Mutating a Minibinder Against Prefoldin Subunit Alpha

A serine sits in a short loop between two strands of prefoldin subunit alpha from Methanoplanus. That loop, the strands and two helices form the site for a 93-residue minibinder. All structures and effects described here come from computed models of the interface, not from experiment.

Target sequence: MSKLDAVDPREVQMLKQYLNEISKEAEAYSSQLQILESRRLESVSAIETLNSFSESPDSTVLLQIGGGASVRVKIEEPEKVLLNIGSDVIVEKNCQDSCTYLNDRVKELEVLEKKLSAALEQLNRQAGDIAKKMEASYKQLQAENADF

Starting binder: GDDDDDDDEFDLEDLLALLSRRVVRPDGDDEERVIKFFRRLRKVALKELDEAFEDGDDEEVAEFLELATFVLDDRFDALTPEQLEELLELASR

This is the structural model for those sequences.
């Protein structure tokens, strides 16, 4: 659009609507990022726990049972880990194989998080550009109205 | 690995029996079948998501992001037959 043309109020309204749609997408991506980060951190924590079992297999640990309560437990079979590999299919793996599985999932989540974060940054830049166009249009409309 | 496993067609009846209910410690053949299926789905989801981003196709981005999140969440419930059919179609891409 040429800067020499008069501002069309319908164009400003269309930009506002487009900005609203971009903002909704950005909120969705941000919400999805929080979910992915939570899943990744859970897997990282599980890996750290499994490593501690390998280093101290006879240790007593605290099992949280909800409501801020815990009980002391001793892991009877610390090298027999049960993993849900999807759709409620449960497999048994040793600690090393379990850490390998979980670390592969951590890496996949990291890749997905980076892709989504880059897309979110692009949406935020687009929203900023649209907001600047709307601000320039409002200033031009104000100047036109001031010129009786 | 065997090349046939990466290119194999997945059998709906076999997977439905494994993925429509809770299965604990399946035999080695069934375990391998399930692992390969979800590995294929993750591969497809990430590939299609990359293509959707490159194409700027917002609807496909949303679709494949939901799929990727779904297959990476190991705590989801057993699949319905309809969900499995959709996933089998995607796994064949």
């Amino acid at each position: 659009m040429s800067k020499l043309d008069a501002v069309d109020p319908r164009e400003v309204q269309m930009l506002k609507q487009y900005l609203n749609e971009i903002s909704k997408e950005a909120e969705a991506y941000s919400s999805q990022l929080q979910i992915l980060e939570s899943r990744r951190l859970e897997s990282v924590s599980a890996i750290e726990t499994l490593n501690s079992f390998s280093e101290s297999p006879d240790s007593t640990v605290l099992l949280q049972i909800g409501g801020g309560a815990s009980v002391r437990v001793k892991i009877e079979e610390p090298e027999k880990v049960l993993l849900n590999i999807g759709s409620d299919v449960i497999v048994e793996k040793n600690c090393q194989d379990s850490c390998t599985y979980l670390n592969d999932r951590v890496k996949e989540l990291e890749v997905l998080e980076k892709k989504l974060s880059a897309a979110l940054e692009q949406l935020n830049r687009q929203a900023g550009d649209i907001a600047k166009k709307m601000e320039a249009s409002y200033k031009q409309l104000q100047a036109e109205n001031a010129d009786f | 690995g065997d090349d046939d496993d990466d290119d194999d067609e997945f059998d709906l009846e076999d997977l439905l029996a494994l993925l429509s209910r809770r299965v604990v410690r399946p035999d080695g053949d069934d375990e391998e079948r399930v692992i390969k299926f979800f590995r294929r789905l993750r591969k497809v989801a990430l590939k299609e998501l990359d293509e959707a981003f490159e194409d700027g196709d917002d609807e496909e981005v949303a679709e494949f992001l939901e799929l990727a999140t779904f297959v990476l969440d190991d705590r989801f419930d057993a699949l319905t037959p309809e969900q499995l059919e959709e996933l089998l179609e995607l796994a064949s891409r």

A binder loop runs along the strand that follows target Ser87, while the binder's second and third helices lie against the target's helices. Each design mutates the reference, meaning the best binder so far, and is compared with it.

Design 1 combines Asp74Glu and Ala78Val. Asp74 only grazes target Asn84 and Arg105, as Ala78 does Ser87 and Asp88. The design is a poorer predicted binder. Glu74 gains a salt bridge to target Arg105 and a hydrogen bond to Tyr101, but backbone hydrogen bonds to target Ser87 and Ile90 disappear elsewhere, which may outweigh the gain.

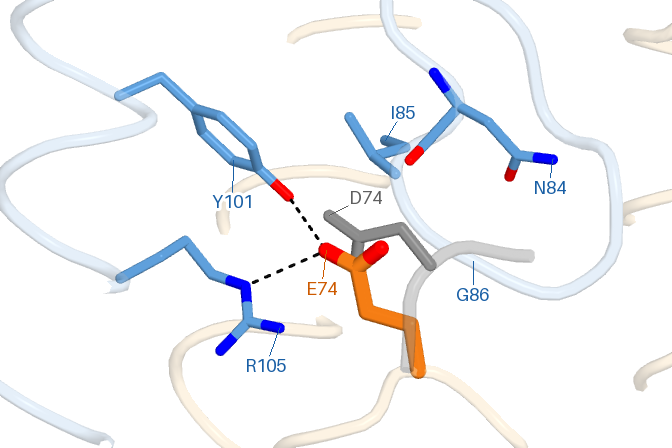
Asp74Glu near target Tyr101 and Arg105, with the old side chain gray, the new one orange and target residues blue. In every panel, a dashed line is a polar contact in that particular model; the text follows the consensus of the predictions, so the two can differ.

Design 2 carries Val24Ile and Ala78Thr. Val24 rests on target Ile90, and Ala78 skims the serine loop. The calculation finds little difference. Both new residues keep these contacts, so the positions appear to tolerate a little extra bulk. The start remains the reference.

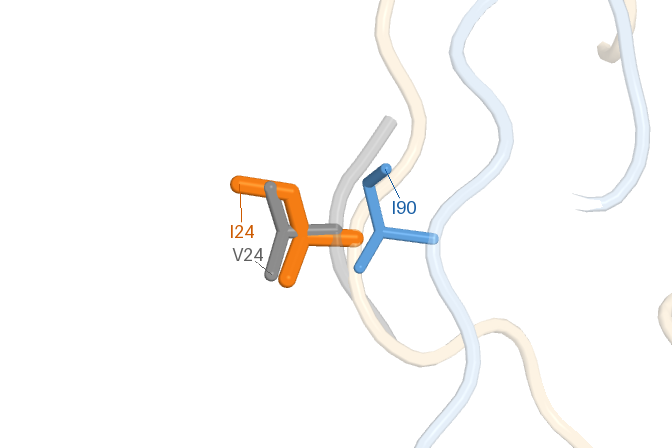
Val24Ile beside target Ile90.

Design 3 makes Asp58Ala and Thr69Asp. Asp58 lies near the like-charged target Glu25, while Thr69 hydrogen-bonds to target Gln32 and packs against Leu36. This is expected to be a much weaker binder. Ala58 removes the repulsion and Asp69 pairs with target Arg39, but the threonine's contacts are gone. A charge probably suits this partly nonpolar spot badly.

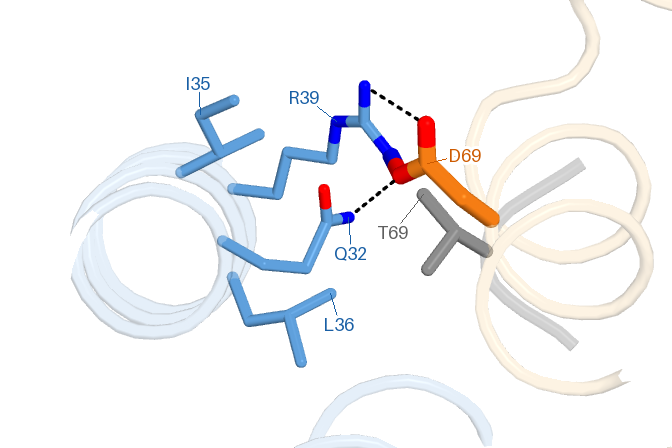
Thr69Asp among target Gln32, Ile35, Leu36 and Arg39.

Design 4 introduces Leu46Phe and Asp58Glu. Leu46 touches target Leu112, and Asp58 faces target Glu25. The pair is superior by the score and becomes the reference. Phe46 spreads across target Glu108, Val111 and Leu112, and Glu58 packs against Glu25 despite their shared charge. The ring's wider coverage is a plausible cause, though neither mutation is tested alone.

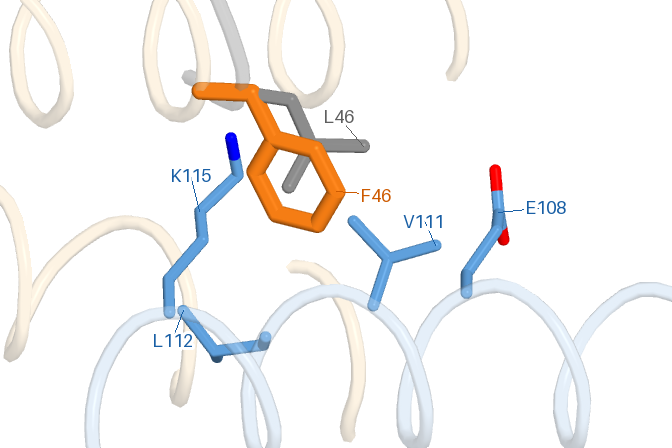
Leu46Phe against target Glu108, Val111, Leu112 and Lys115.

Design 5 brings together Ile35Leu, Phe37Val and Glu58Pro. Binder Ile35 lies on target Ile85, Phe37 has no lasting target contact, and Glu58 meets target Glu25. The calculation strongly disfavors it. The packing partners stay the same, yet contacts with target Asp88 are lost elsewhere. Proline may strain the helix, or the other mutations may disturb the binder's own packing.

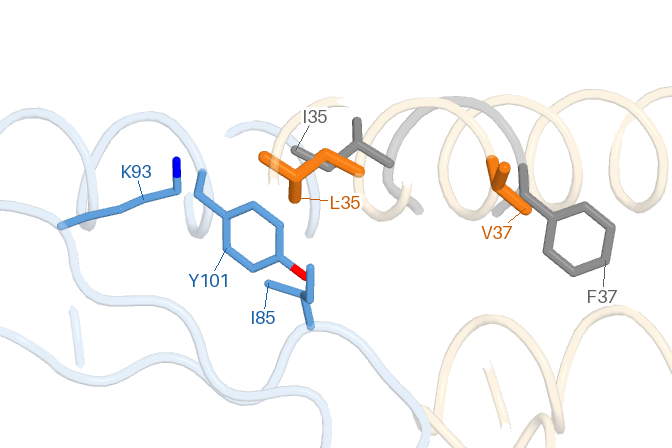
Ile35Leu and Phe37Val with target Ile85, Lys93 and Tyr101.

Design 6 contains Leu72Gln, Asp74Met and Arg75Lys. In the reference, Leu72 covers target Arg105, Glu108, Leu109 and Leu112, Asp74 now bonds to target Asn84, Tyr101 and Arg105, and Arg75 pairs with target Glu42. A far poorer predicted binder results. Gln72 hydrogen-bonds to Arg105 but packs only on Leu109, and Met74 and Lys75 form neither salt bridge. Nonpolar cover and charge pairing are lost together, and either could be responsible.

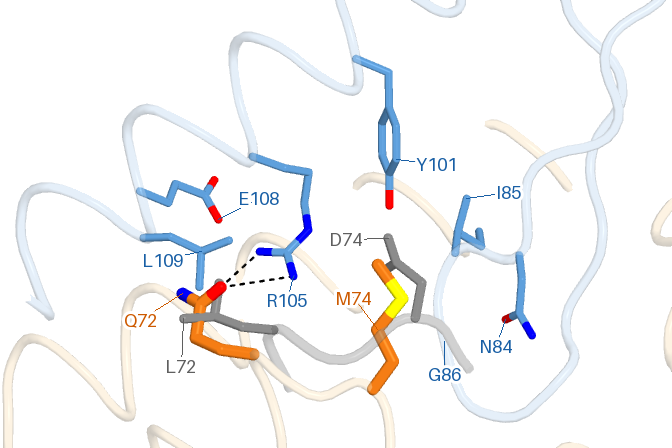
Asp74Met and Leu72Gln near target Tyr101, Arg105, Glu108 and Leu109.

Design 7 has Pro26Phe, Glu58Tyr and Leu65Ile. Pro26 sits on target Val89 and Val91, Glu58 on target Glu25, and Leu65 on target Gln32, Leu112 and Leu116. By the score it is greatly inferior. The model cannot place the binder reliably, so there are no contacts to explain why.

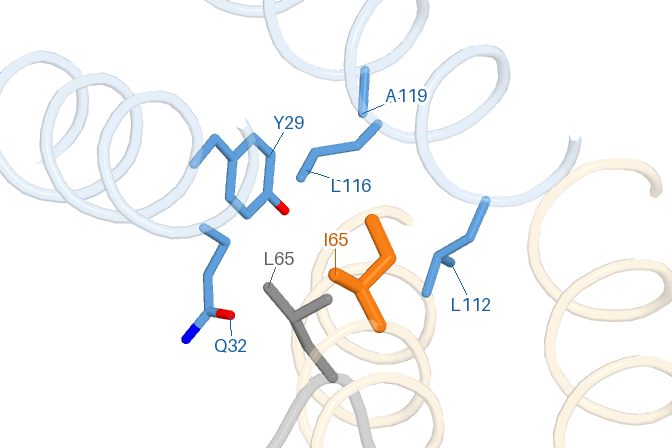
Leu65Ile with target Tyr29, Gln32, Leu112 and Leu116.

Design 8 applies Arg22Glu, Asp74Val and Phe76Ser. Arg22 touches target Asp88, Asp74 bonds to target Tyr101 and Arg105, and Phe76 lies over target Gly86 and Ser87. Much weaker binding is expected. Glu22 scarcely reaches Asp88, Ser76 leaves the target, and Val74 moves to target Ile35, Leu36 and Arg39. The binder seems to shift when it loses several holds around the serine loop.

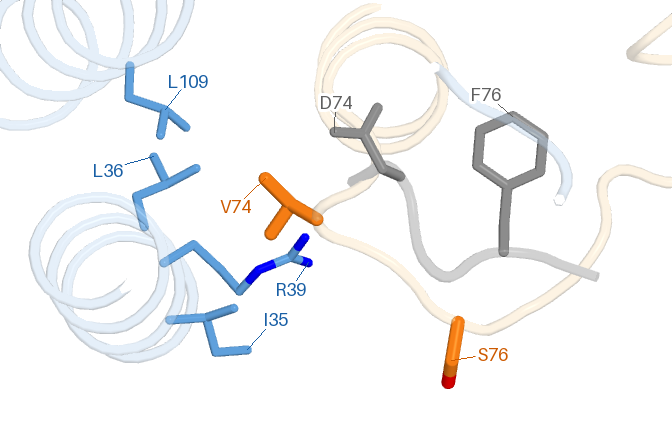
Asp74Val and Phe76Ser near target Ile35, Leu36 and Arg39, with the old binder superimposed on the new pose.

Design 9 joins Leu19Phe, Val34Asp and Asp74Ser. Leu19 contacts target Ser87, Val34 packs against target Ile85 and Val89, and Asp74 pairs with target Arg105. It is heavily disfavored by the calculation. Phe19 still meets Ser87, but Asp34 and Ser74 hardly touch their partners. A carboxylate facing nonpolar side chains and a missing salt bridge are both likely costs.

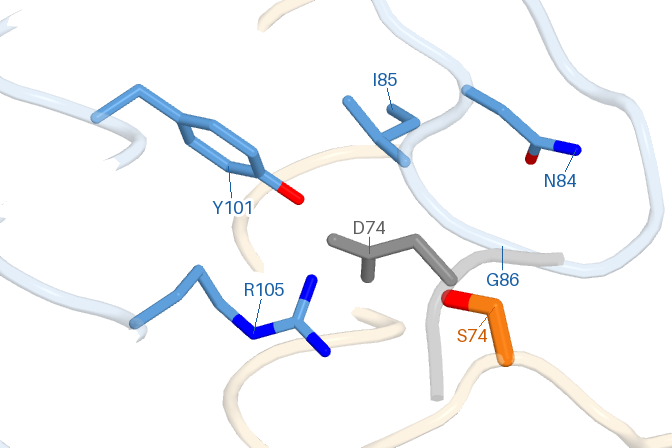
Asp74Ser near target Asn84, Tyr101 and Arg105.

Design 10 tests Arg25Leu and Arg75Gln. These binder arginines form salt bridges with target Glu92 and Glu42, respectively. The outcome is a much poorer predicted binder. Leu25 keeps its backbone bond to target Ile90 and touches Val89, while Gln75 merely brushes target Asn84. The new packing apparently cannot replace two charge pairs.

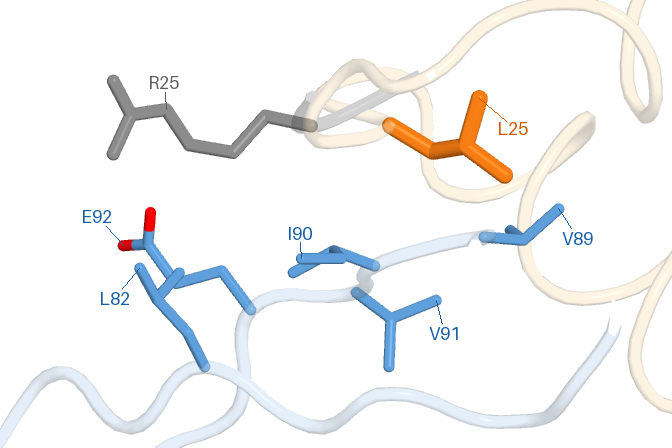
Arg25Leu beside target Val89, Ile90, Val91 and Glu92.

Design 11 pairs Ile35Leu with Glu60Ala. Binder Ile35 packs against target Ile85, and Glu60 makes no stable contact with the target. This design is far inferior by the score. Leu35 still reaches Ile85, so direct contacts do not explain the drop. As in design 5, which shares Ile35Leu, contacts with target Asp88 vanish, hinting that side-chain shape here helps position the neighboring binder loop.

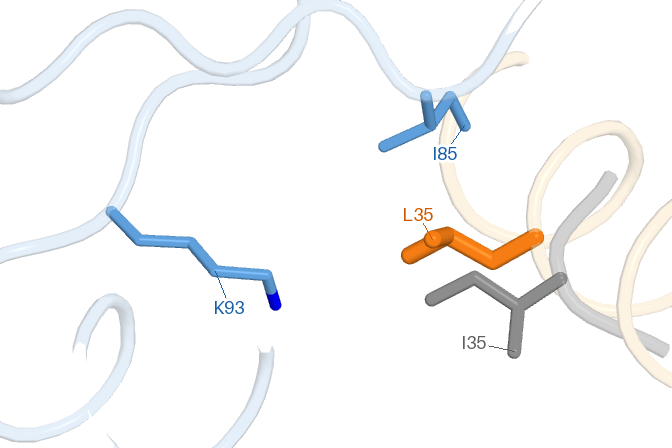
Ile35Leu with target Ile85 and Lys93.

Design 12 consists of Arg21Lys, Glu31Asp and Asp50Glu. Arg21 grazes the serine loop, Glu31 touches target Val91 and pairs with Lys93, and Asp50 pairs with target Lys115. It is expected to bind far more weakly. Every charge is preserved, yet both salt bridges break, suggesting that side-chain length matters as well as charge.

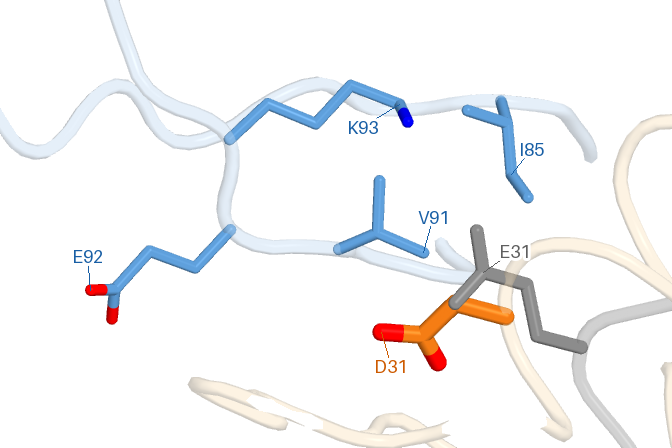
Glu31Asp near target Val91, Glu92 and Lys93.

Design 13 uses Val24Ile, Leu65Val and Ala68Leu. Val24 touches target Ile90, Leu65 touches target Gln32, Leu112 and Leu116, and Ala68 also meets Leu112. The calculation favors this design, making it the reference. Val65 withdraws from Leu112, the larger Leu68 packs there, and Phe46 gains target Lys115. Since Val24Ile made little difference in design 2, the redistribution of bulk along the helix is the likelier cause.

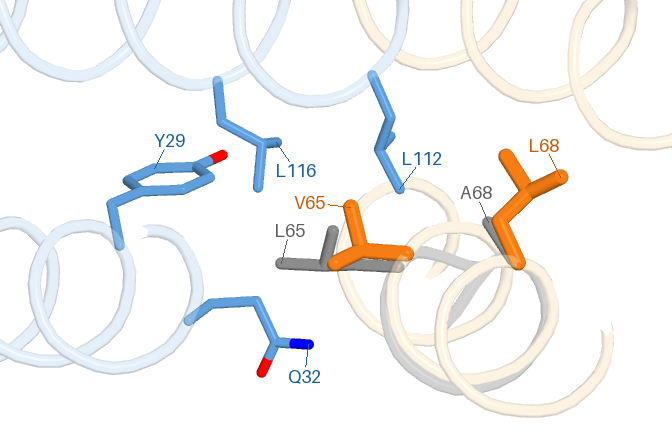
Leu65Val and Ala68Leu against target Tyr29, Gln32, Leu112 and Leu116.

Design 14 combines Glu31Asp and Asp50Gly, at the partners of target Lys93 and Lys115. It is a poorer predicted binder. Asp31 again fails to pair with Lys93, and Gly50 leaves the target. Binder Glu32 picks up Lys93 instead, which may soften the loss.

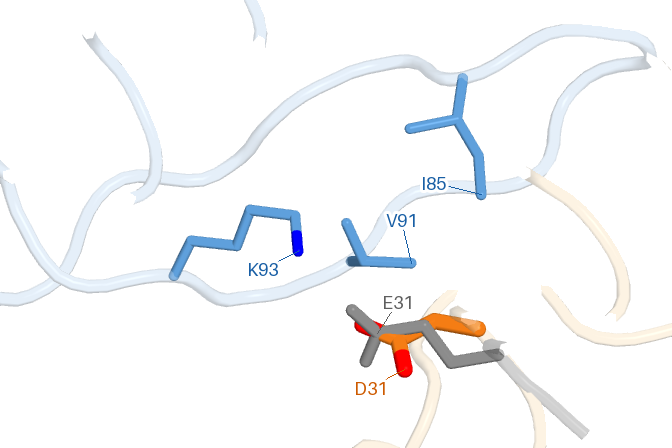
Glu31Asp with target Ile85, Val91 and Lys93.

Design 15 makes Thr69Ala and Ala78Asp. Thr69 contacts target Gln32, Leu36 and Arg39, whereas Ala78 lies at the edge of the serine loop. The score marks it as greatly inferior. Ala69 only skims the target, and Asp78 finds no partner. As in design 3, losing the threonine's hydroxyl and packing is a likely cost.

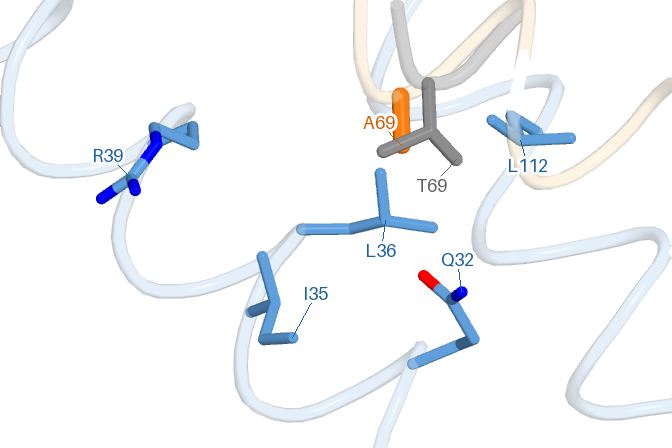
Thr69Ala near target Gln32, Leu36 and Arg39.

Design 16 carries Thr69Val and Leu72Ala. Thr69 hydrogen-bonds to target Gln32, and Leu72 packs against target Arg105, Glu108 and Leu109. A much weaker binder is expected. Val69 still touches Gln32 but has no hydroxyl to offer it, and Ala72 keeps only a backbone bond to Arg105. Both losses probably contribute.

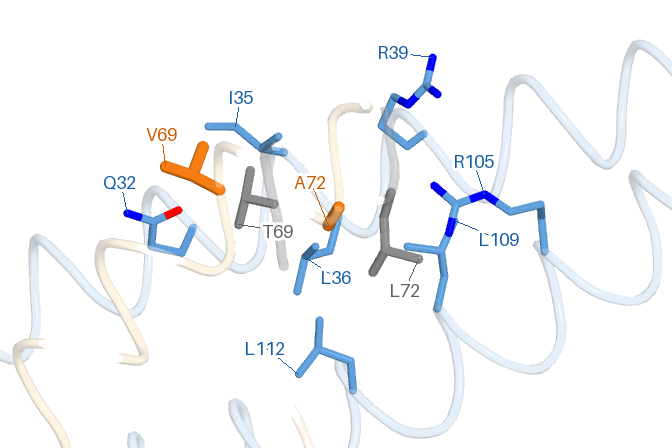
Leu72Ala and Thr69Val among target Gln32, Ile35, Arg105 and Leu109.

Design 17 introduces Phe76Gln and Ala78Asp. Phe76 covers target Gly86 and Ser87, with Ala78 just touching the same loop. The calculation disfavors the pair. Gln76 keeps Gly86 and hydrogen-bonds to the Ser87 backbone, while Asp78 sits near target Asp88. Reduced packing and repulsion between the acids could each explain the result.

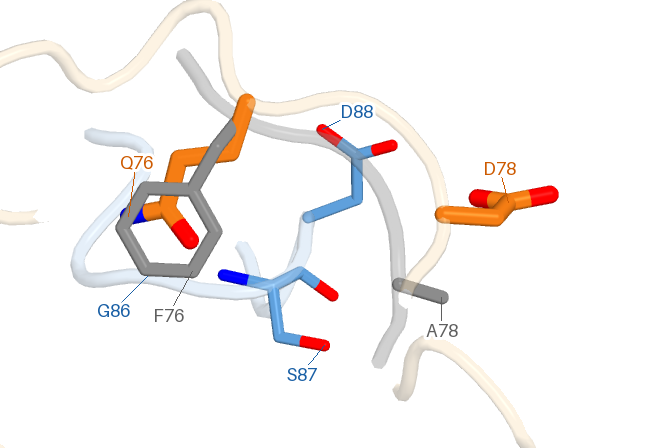
Phe76Gln and Ala78Asp beside target Gly86, Ser87 and Asp88.

Design 18 has Ile24Met and Arg75Lys. Ile24 rests on target Ile90, and Arg75 pairs with target Glu42. This is a far poorer predicted binder. Neither new residue holds a steady contact. Lysine also misses Glu42 in design 6, so the pairing may need arginine's reach.

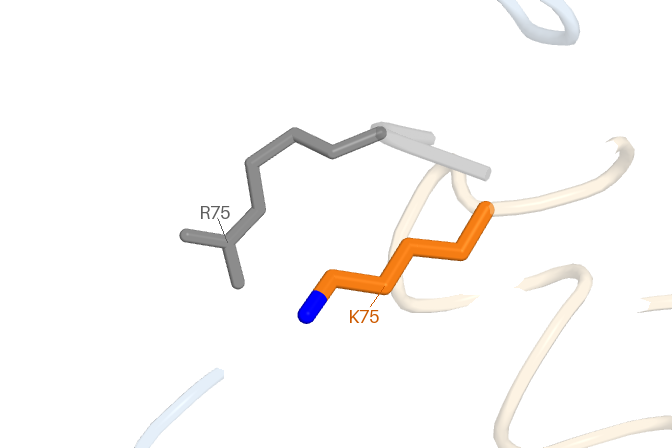
Arg75Lys, with the old binder superimposed on the new pose and no target residue close enough to draw.

The best binder overall is design 13, which carries Val24Ile, Leu46Phe, Asp58Glu, Leu65Val and Ala68Leu. It is far superior to the start by the score, and its interface is modelled with confidence.

Final binder: GDDDDDDDEFDLEDLLALLSRRVIRPDGDDEERVIKFFRRLRKVAFKELDEAFEDGDEEEVAEFVELLTFVLDDRFDALTPEQLEELLELASR

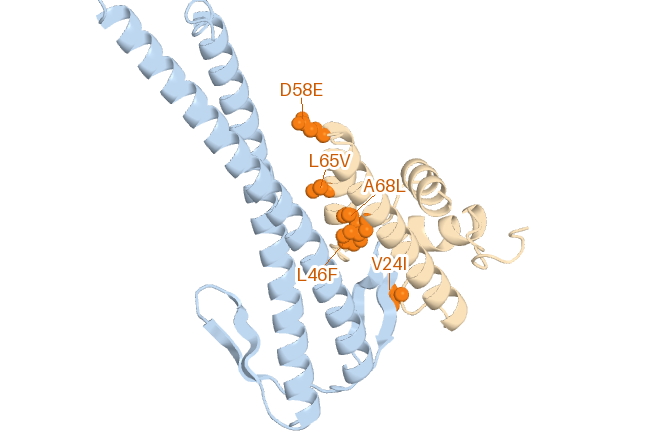
The final complex, with the target pale blue, the binder pale orange and the mutated side chains as orange spheres.

The predictions favor nonpolar coverage of the target helix around Leu112, with phenylalanine at binder position 46, leucines at 68 and 72, and a smaller valine at 65. Threonine at 69 supplies both packing and a hydrogen bond to target Gln32. At the target's strands and serine loop, they favor keeping the backbone pairing of binder residues 23 to 25, valine or isoleucine at 24, and binder Val34, Ile35 and Phe76.

Around this core, the favored designs keep binder Arg25, Glu31, Asp50, Asp74 and Arg75 paired with target Glu92, Lys93, Lys115, Arg105 and Glu42, respectively. The calculations argue against placing acids on nonpolar patches or beside target Asp88, trimming side chains at 69 and 72, and assuming that a residue of the same charge will keep a salt bridge. Because every design changes several residues, these preferences remain inferences about individual positions.